The target is chemotaxis protein CheC from Proteinivoraceae.

Target sequence: MNIYSLKPMQIDLLKELGNIGAGNAATALSKIISNKIGLSVPEVSLVSFQEALEFVGGEDQVVASIYFRVEGSLPGNILLMLPLETIKFILEYLLNDKNIDYYNLDSYQTSAISEIGNMLCGAYLTALSNFTQQNMYPSVPALSVDMAEAALSLPLIQMGEMGDVALLIKTTFTHEGKDVSGNFFFIPEIQAFEKLMSYFGVANE

Starting minibinder: PTRQERLEVLEAMLRNEEMVQDAINNKIEIVKAIKAQASDPKDKETLQKQLEILGDAKDENEEEMQEIKDQIAAV

Folding the sequences together gives this model.
């Protein structure tokens, strides 16, 4: 499936799914962060994978990524991508950890980052499951630190068929005038996409 | 959708909210540990306020989970 073959109503549906999931995930996150931390309204976009590289700051940007397989009746992939500046923010301000080697995170640091991912993914999939009336639940997370291009390539290899479209949810954390961002990608499998389109009456005939 | 399909959706939603609950509980344990090691009374007070906010978040998520459980029972 590529972004150029989607009909306007199919694009609108994917963006609506993104907004519903992003809203619930942002609400869940806002409950545990300090009131001194600003959280932007999530920006939802449909992007190609090349556009996704641009949104994360370029192909050679080093990121921490958390990968989930979405299981159930609408299978797909979720990738949370966090620039190292965002990881610094999480560990220093949310977890009070100031001694960080970003290229060699210890097991406590990786667990803490994965718990943020679990929260966002769980809240996202609850909202989507309720809206679509389809069961959707995540695998255990897979955390890695790598270049952004390598991290985005993982869902492509896992799917076998390149989806040319992803839902990008971008949000910004603001503390003391500094902004850091996180990027959450949802990439449904082709068959799950077709099932969704049929369920909502916008399938290609 | 069938009754079984509706149950599967609700059970997935509950499983997903349990992941959120586990994350809140893990954050509570981290903050408790930091508070136990703190010596400055102002730091302890700040961390106690954070625990109260997290406790409220935990209670709200438990209410959401209970609403899902009630819907499961009603199917």
């Amino acid at each position: 499936m590529n972004i150029y073959s989607l009909k306007p109503m199919q694009i609108d549906l994917l963006k609506e799914l993104g907004n519903i999931g992003a809203g619930n995930a942002a609400t869940a996150l806002s409950k545990i962060i300090s009131n001194k931390i600003g959280l932007s309204v999530p920006e939802v976009s449909l992007v190609s994978f090349q556009e996704a590289l641009e949104f994360v700051g370029g192909e050679d940007q080093v990121v921490a990524s958390i990968y989930f397989r979405v299981e159930g009746s609408l299978p797909g992939n979720i990738l949370l991508m966090l620039p190292l500046e965002t990881i610094k923010f999480i560990l220093e301000y949310l977890l009070n950890d100031k001694n960080i080697d970003y290229y060699n995170l210890d097991s406590y640091q990786t667990s803490a980052i994965s718990e943020i991912g679990n929260m966002l993914c769980g809240a996202y999939l609850t909202a989507l499951s309720n809206f679509t009336q389809q069961n959707m639940y995540p695998s255990v997370p897979a955390l890695s630190v790598d270049m952004a291009e390598a991290a985005l390539s993982l869902p492509l290899i896992q799917m076998g068929e390149m989806g040319d479209v992803a839902l990008l949810i971008k949000t910004t954390f603001t503390h003391e005038g500094k902004d850091v961002s996180g990027n959450f990608f949802f990439i449904p499998e082709i068959q799950a996409f077709e099932k969704l389109m049929s369920y909502f009456g916008v399938a290609n005939e | 959708p069938t009754r079984q399909e509706r149950l599967e959706v609700l059970e997935a939603m509950l499983r997903n909210e349990e992941m959120v609950q586990d994350a809140i509980n893990n954050k509570i344990e981290i903050v408790k540990a930091i508070k136990a090691q703190a010596s400055d009374p102002k730091d302890k007070e700040t961390l106690q306020k954070q625990l109260e906010i997290l406790g409220d978040a935990k209670d709200e998520n438990e209410e959401e989970m209970q609403e899902i459980k009630d819907q499961i029972a009603a199917v």

All structures and binding effects described here come from computation rather than measurement.

The first design makes the binder substitutions E8Y+A57S+E60D. E8, on helix 1, rests against target N135. On helix 2, A57 touches target K31, and E60 forms a salt bridge with it. Predicted binding moves downward, and no reliable bound arrangement emerges. The shorter aspartate may reach the lysine less easily, though any of the three changes could be responsible. The starting design is retained.

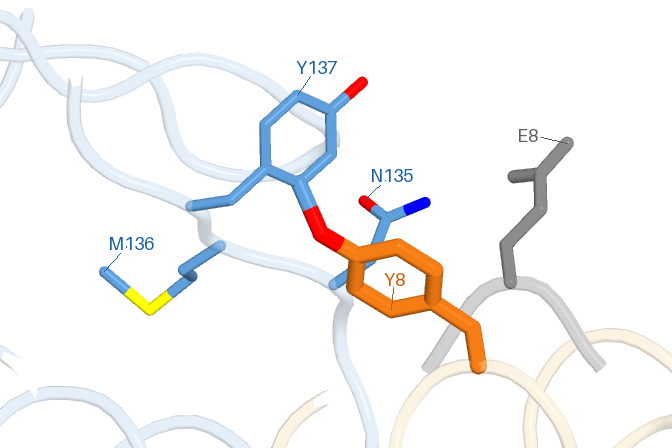
E8Y near target N135, M136 and Y137, with the old side chain gray, the new one orange and target residues blue. These views use one predicted model apiece and draw its polar contacts as dashes; some don't hold up in repeat predictions, and the text doesn't count them.

Design 2 is A12T+N16F+A23L. A12 touches target N135, N16 meets G122 and T126 and hydrogen-bonds to the M136 backbone, and A23 touches E115 and M119. The model says these substitutions greatly strengthen the interface, making this the best design so far. T12 now hydrogen-bonds to target N135, F16 covers M119, G122, A123 and T126, and L23 also reaches I32. Glycine and alanine leave room on a helix surface, which the phenyl ring plausibly fills while leucine buries nonpolar surface nearby. Their separate contributions are unknown.

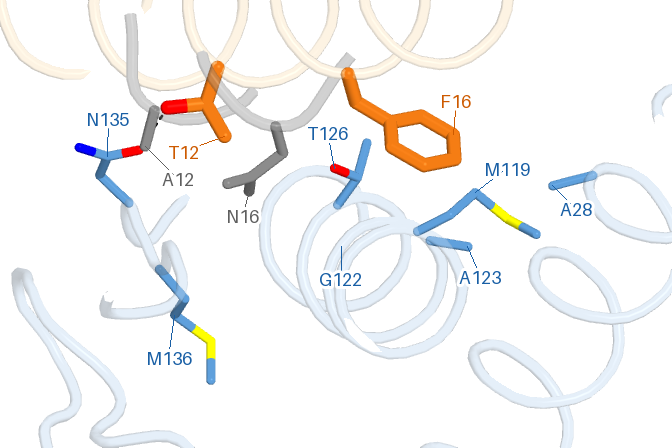
N16F and A12T with target M119, G122, A123, T126 and N135.

Design 3 adds R15Y+N26R+I34Q to design 2, where R15 and N26 have no stable partners and I34 touches target N96. The binder's predicted hold becomes far looser. With no dependable placement on the target, there are no contacts to explain the loss, and design 2 stands.

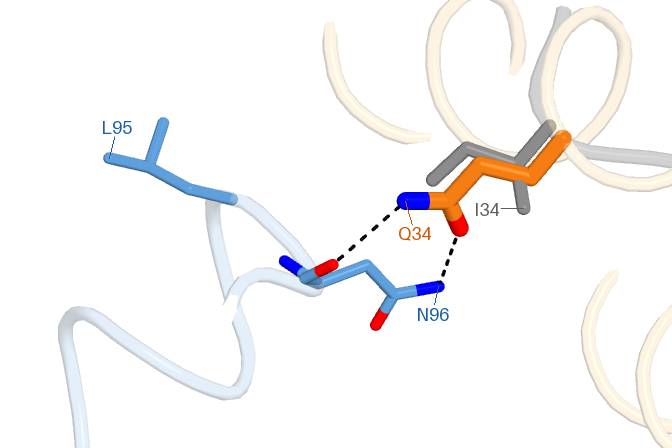
I34Q beside target L95 and N96.

Design 4 introduces E8G+M19Q+N26R. E8 touches target N135, M19 lies against N118 and M119, and N26 lacks a steady contact. The prediction is an improvement, and this becomes the best design so far. G8 only grazes the target, and Q19 keeps the methionine's partners. R26 forms a salt bridge with target E115, hydrogen-bonds to S111 and lies against L94 and A112. Arginine's reach and charge probably suit this acidic spot, although its presence in design 3 shows that it guarantees nothing.

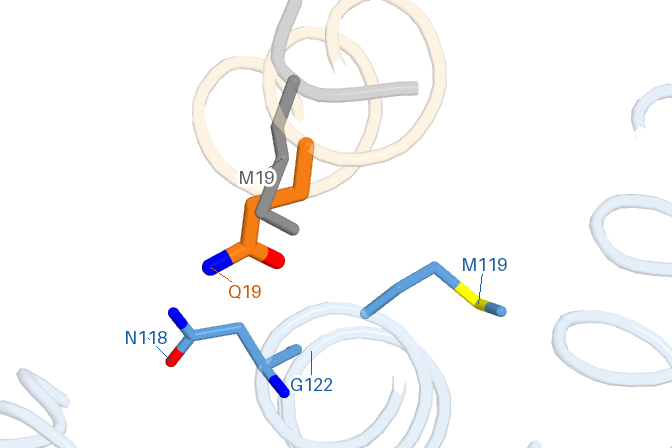
M19Q with target N118, M119 and G122.

Design 5 applies F16V+L54I+E60P to design 4. F16 covers target N24, M119, G122 and A123, while L54 and E60 only brush the region around K31. Modelled binding moves sharply downward, and the binder finds no convincing position. Valine may be too short to replace the ring, and proline, which lacks a backbone amide hydrogen, may disrupt helix 2.

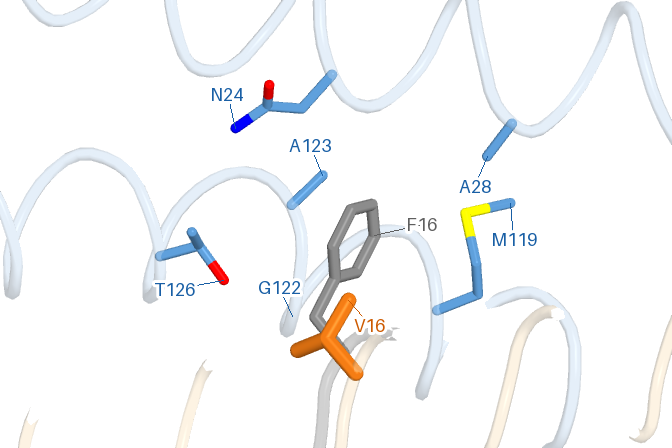
F16V laid onto the earlier design's pose, near target N24, M119, G122 and A123.

Design 6 makes P1E+F16L+E64Y, again in design 4. P1 touches target Q133, F16 occupies the patch around G122, and E64 forms a salt bridge with K31. According to the model, the interface weakens greatly, and its geometry is uncertain. Leucine preserves nonpolar character but lacks a flat face, so shape may matter at position 16. Removing the charge at position 64 is another possible cause.

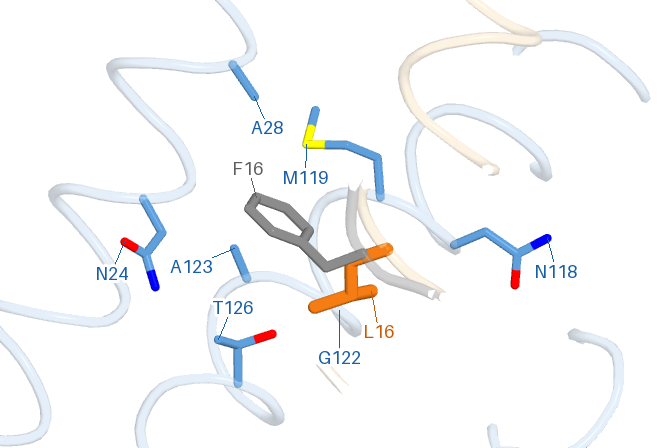
F16L superimposed on the earlier design's pose, with target M119, G122, A123 and T126.

Design 7 is T12K+L23K+A57G. T12 touches target S129, L23 sits among I32, L94, E115, I116 and M119, and A57 touches K31. The expected hold is much looser, with no well-defined complex. Lysine at position 23 would put a charge in a mostly nonpolar pocket, a cost that target E115 may not repay. Glycine could also destabilize helix 2.

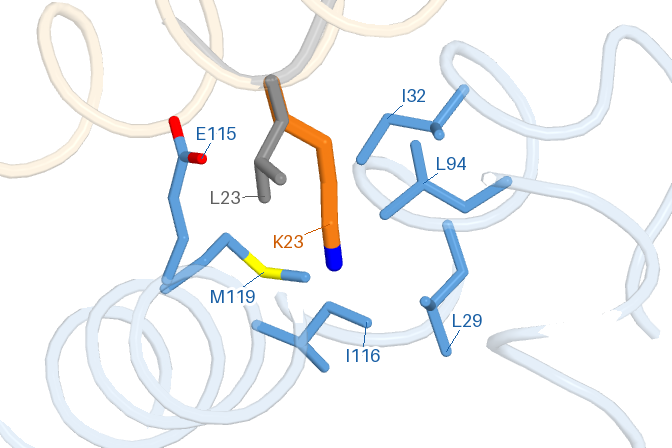
L23K laid onto the earlier design's pose, among target I32, L94, E115, I116 and M119.

Design 8 carries Q19H+L23S+I34T. Q19 lies against target N118 and M119, L23 fills its pocket, and I34 touches N96. The computed result is a large setback. S23 hydrogen-bonds to target E115 but gives up the leucine's nonpolar contacts, while H19 and T34 make only glancing contact. A hydrogen bond at the rim probably cannot compensate for an emptied pocket. Design 4 remains the best design so far.

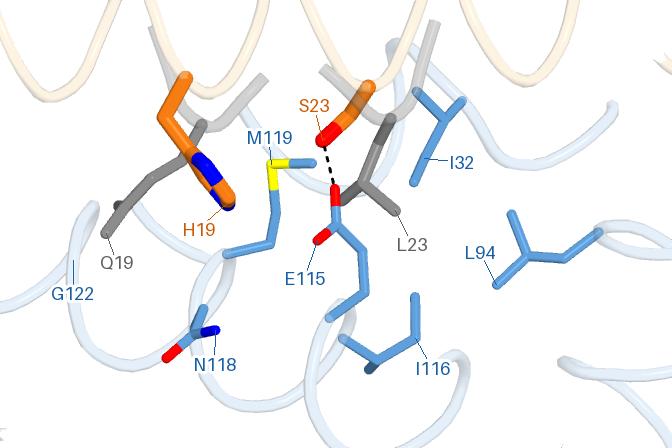
L23S and Q19H with target I32, L94, E115, N118 and M119.

Design 9 introduces F16A+Q19R+Q50E. F16 covers the patch around target G122, Q19 meets N118 and M119, and Q50 grazes S34. Predicted binding falls steeply, and the binder cannot be placed reliably. Trimming the ring to a methyl group is a likely cause, although both accompanying substitutions alter charge and may contribute.

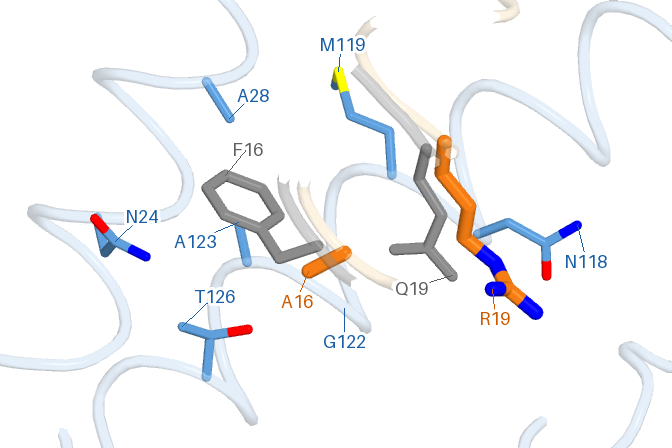
F16A and Q19R near target N118, M119, G122 and A123.

Design 10 is F16A+I34Q+I53K. F16 starts on the same patch, with I34 against target N96 and I53 against S34. The model predicts a much weaker interface. Of the ring's partners, A16 keeps only target G122. Q34 hydrogen-bonds to the backbone and side chain of target N96, and K53 skims S34 and N35. The lost packing appears to outweigh the new polar contacts.

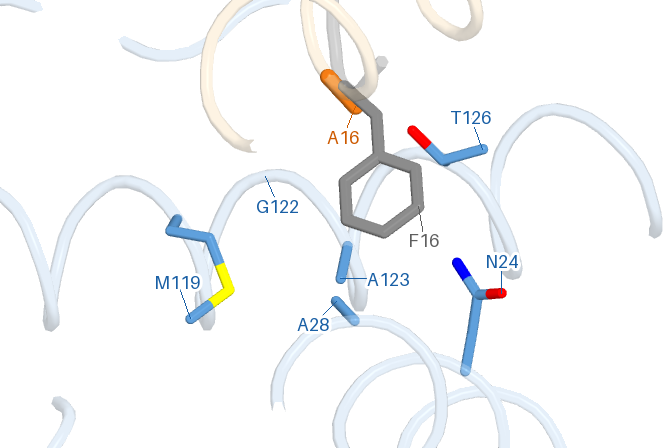
F16A with target N24, M119, G122 and A123.

Design 11 makes F16H+K27E+E64K. F16 lies over target G122 and its neighbors. K27 hydrogen-bonds to target N96 and the backbones of Y93 and L94, and E64 pairs with K31. The modelled hold is far looser, and no clear binding mode appears. Each change has a plausible cost: histidine is more polar than phenylalanine, glutamate cannot donate hydrogen bonds to backbone carbonyls, and K64 would face a like charge.

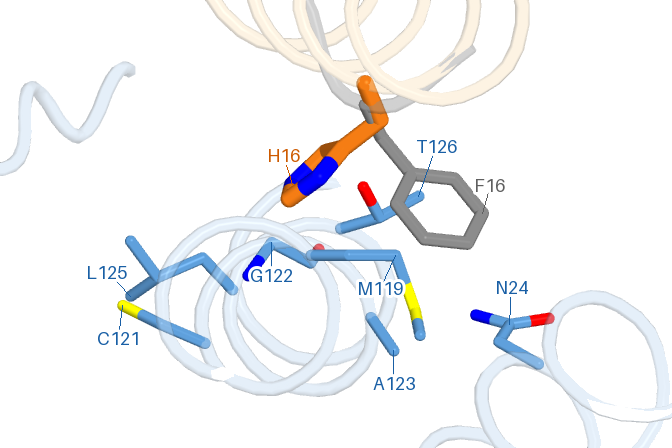
F16H superimposed on the earlier design's pose, near target M119, G122, A123 and T126.

Design 12 adds R15Y+D22T+I34Q to design 4. R15 hydrogen-bonds to the target M136 backbone and touches Y137 and P138. D22 sits near target E115, which is also negative, and I34 touches N96. The prediction is an improvement, giving a new best design so far. Y15 rests on target G122 and P138, T22 meets E115, and Q34 hydrogen-bonds to N96. Binder E11 also gains a hydrogen bond to target Y137. Relief of charge repulsion may contribute. All three substitutions of design 3 are now present, which suggests that their effect depends on the surrounding residues.

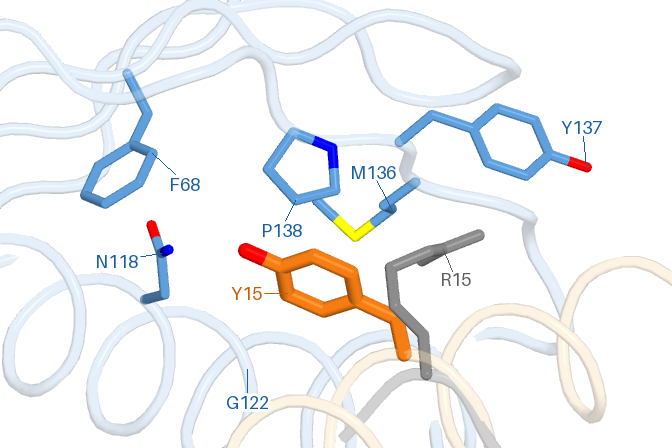
R15Y among target G122, M136, Y137 and P138.

Design 13 applies V9L+Y15Q+L23V to design 12. V9 touches target S129, N130 and Q133, Y15 meets G122 and P138, and L23 fills the pocket that includes L94. Computed binding moves far downward. L9 loses target N130, Q15 only brushes P138, and V23 no longer reaches L94. Poorer packing along helix 1 is the likely reason, and nonpolar character alone may not suffice at position 23.

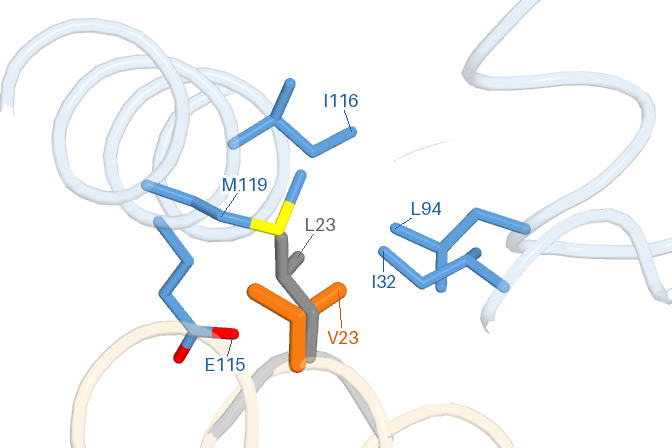
L23V with target I32, L94, E115, I116 and M119.

Design 14 is E5A+K27I+L54H. E5 grazes target Q133 and Q134, K27 hydrogen-bonds to the Y93 and L94 backbones, and L54 lightly touches K31 and I32. The model says the interface weakens severely, and it offers no trustworthy arrangement. Isoleucine cannot replace the lysine's hydrogen bonds, so K27I is the leading suspect, though it is not tested alone.

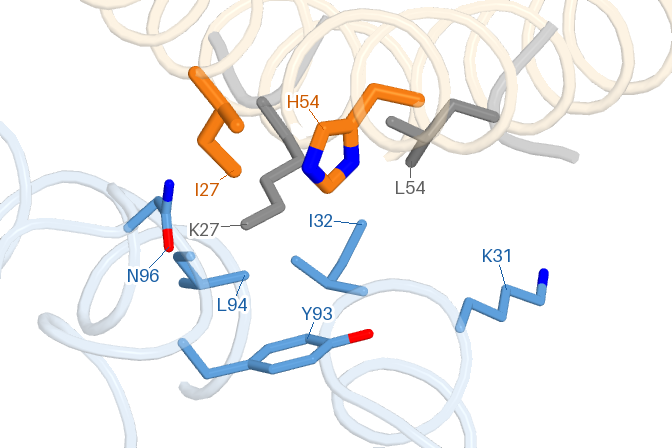
K27I and L54H with target K31, I32, Y93, L94 and N96.

Design 15 carries V9F+Q19H+V20F. V9 lies against target S129, N130 and Q133, Q19 against N118 and M119, and V20 against A28. The predicted hold loosens greatly, leaving the binder's position unresolved. Phenyl rings may be too bulky for the spaces these valines occupy, and an effect of histidine cannot be excluded.

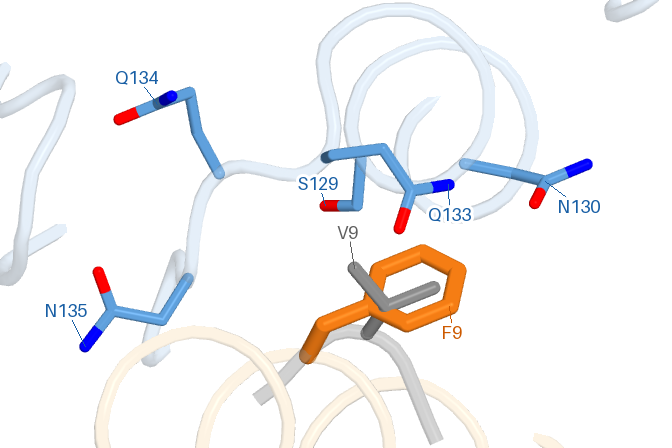
V9F near target S129, N130 and Q133.

Design 16 makes F16V+Q19A+E64D. F16 covers target N24, M119, G122 and A123, Q19 touches N118 and M119, and E64 pairs with K31. The predicted outcome is a large setback. A19 keeps its partners and D64 preserves the salt bridge, but V16 reaches only target G122. Binder R26 also loses its salt bridge to target E115. The missing ring is the most likely cause, consistent with every other replacement of F16.

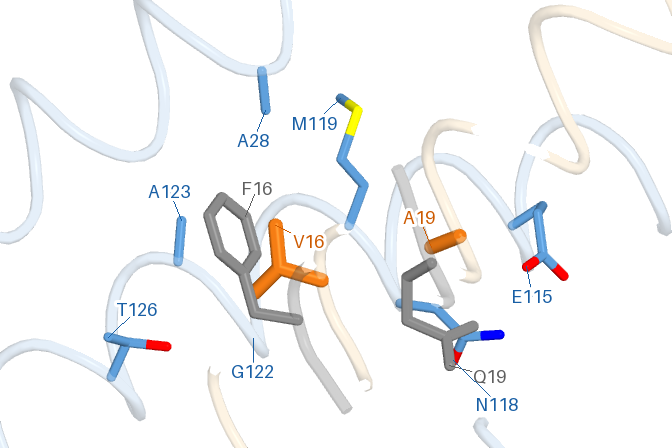
F16V and Q19A with target N118, M119, G122 and A123.

The best design overall is design 12, which is predicted to bind far better than the start, in a confidently modelled complex. It combines A12T+N16F+A23L, E8G+M19Q+N26R and R15Y+D22T+I34Q.

Final sequence: PTRQERLGVLETMLYFEEQVQTLINRKIEIVKAQKAQASDPKDKETLQKQLEILGDAKDENEEEMQEIKDQIAAV

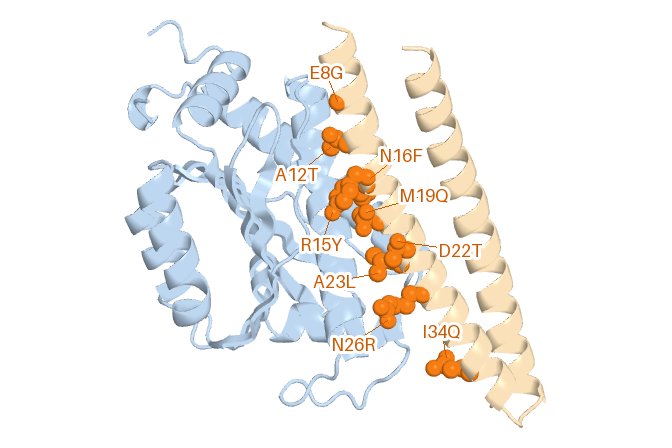
The final complex, with the target pale blue, the binder pale orange and side chains that differ from the start as orange spheres.

The predictions favor a binder whose first helix presents a nonpolar center flanked by polar contacts. The center needs a large, flat ring at position 16 over target G122 and A123, and a leucine at 23 among target I32, L94, I116 and M119. Tyrosine at 15 extends the packing to target P138, and compact valines suit 9 and 20. Near target E115, the favored pairing is a neutral residue at 22 with arginine at 26. Lysine at 27 and glutamine at 34 supply hydrogen bonds to target Y93, L94 and N96, while an acidic residue at 64 on helix 2 pairs with target K31.

Because the substitutions come in groups, these individual preferences are inferences. The predictions disfavor designs that make position 16 smaller or more polar, shorten or charge 23, crowd 9 and 20, remove the hydrogen-bond donor at 27, or put proline or glycine into helix 2.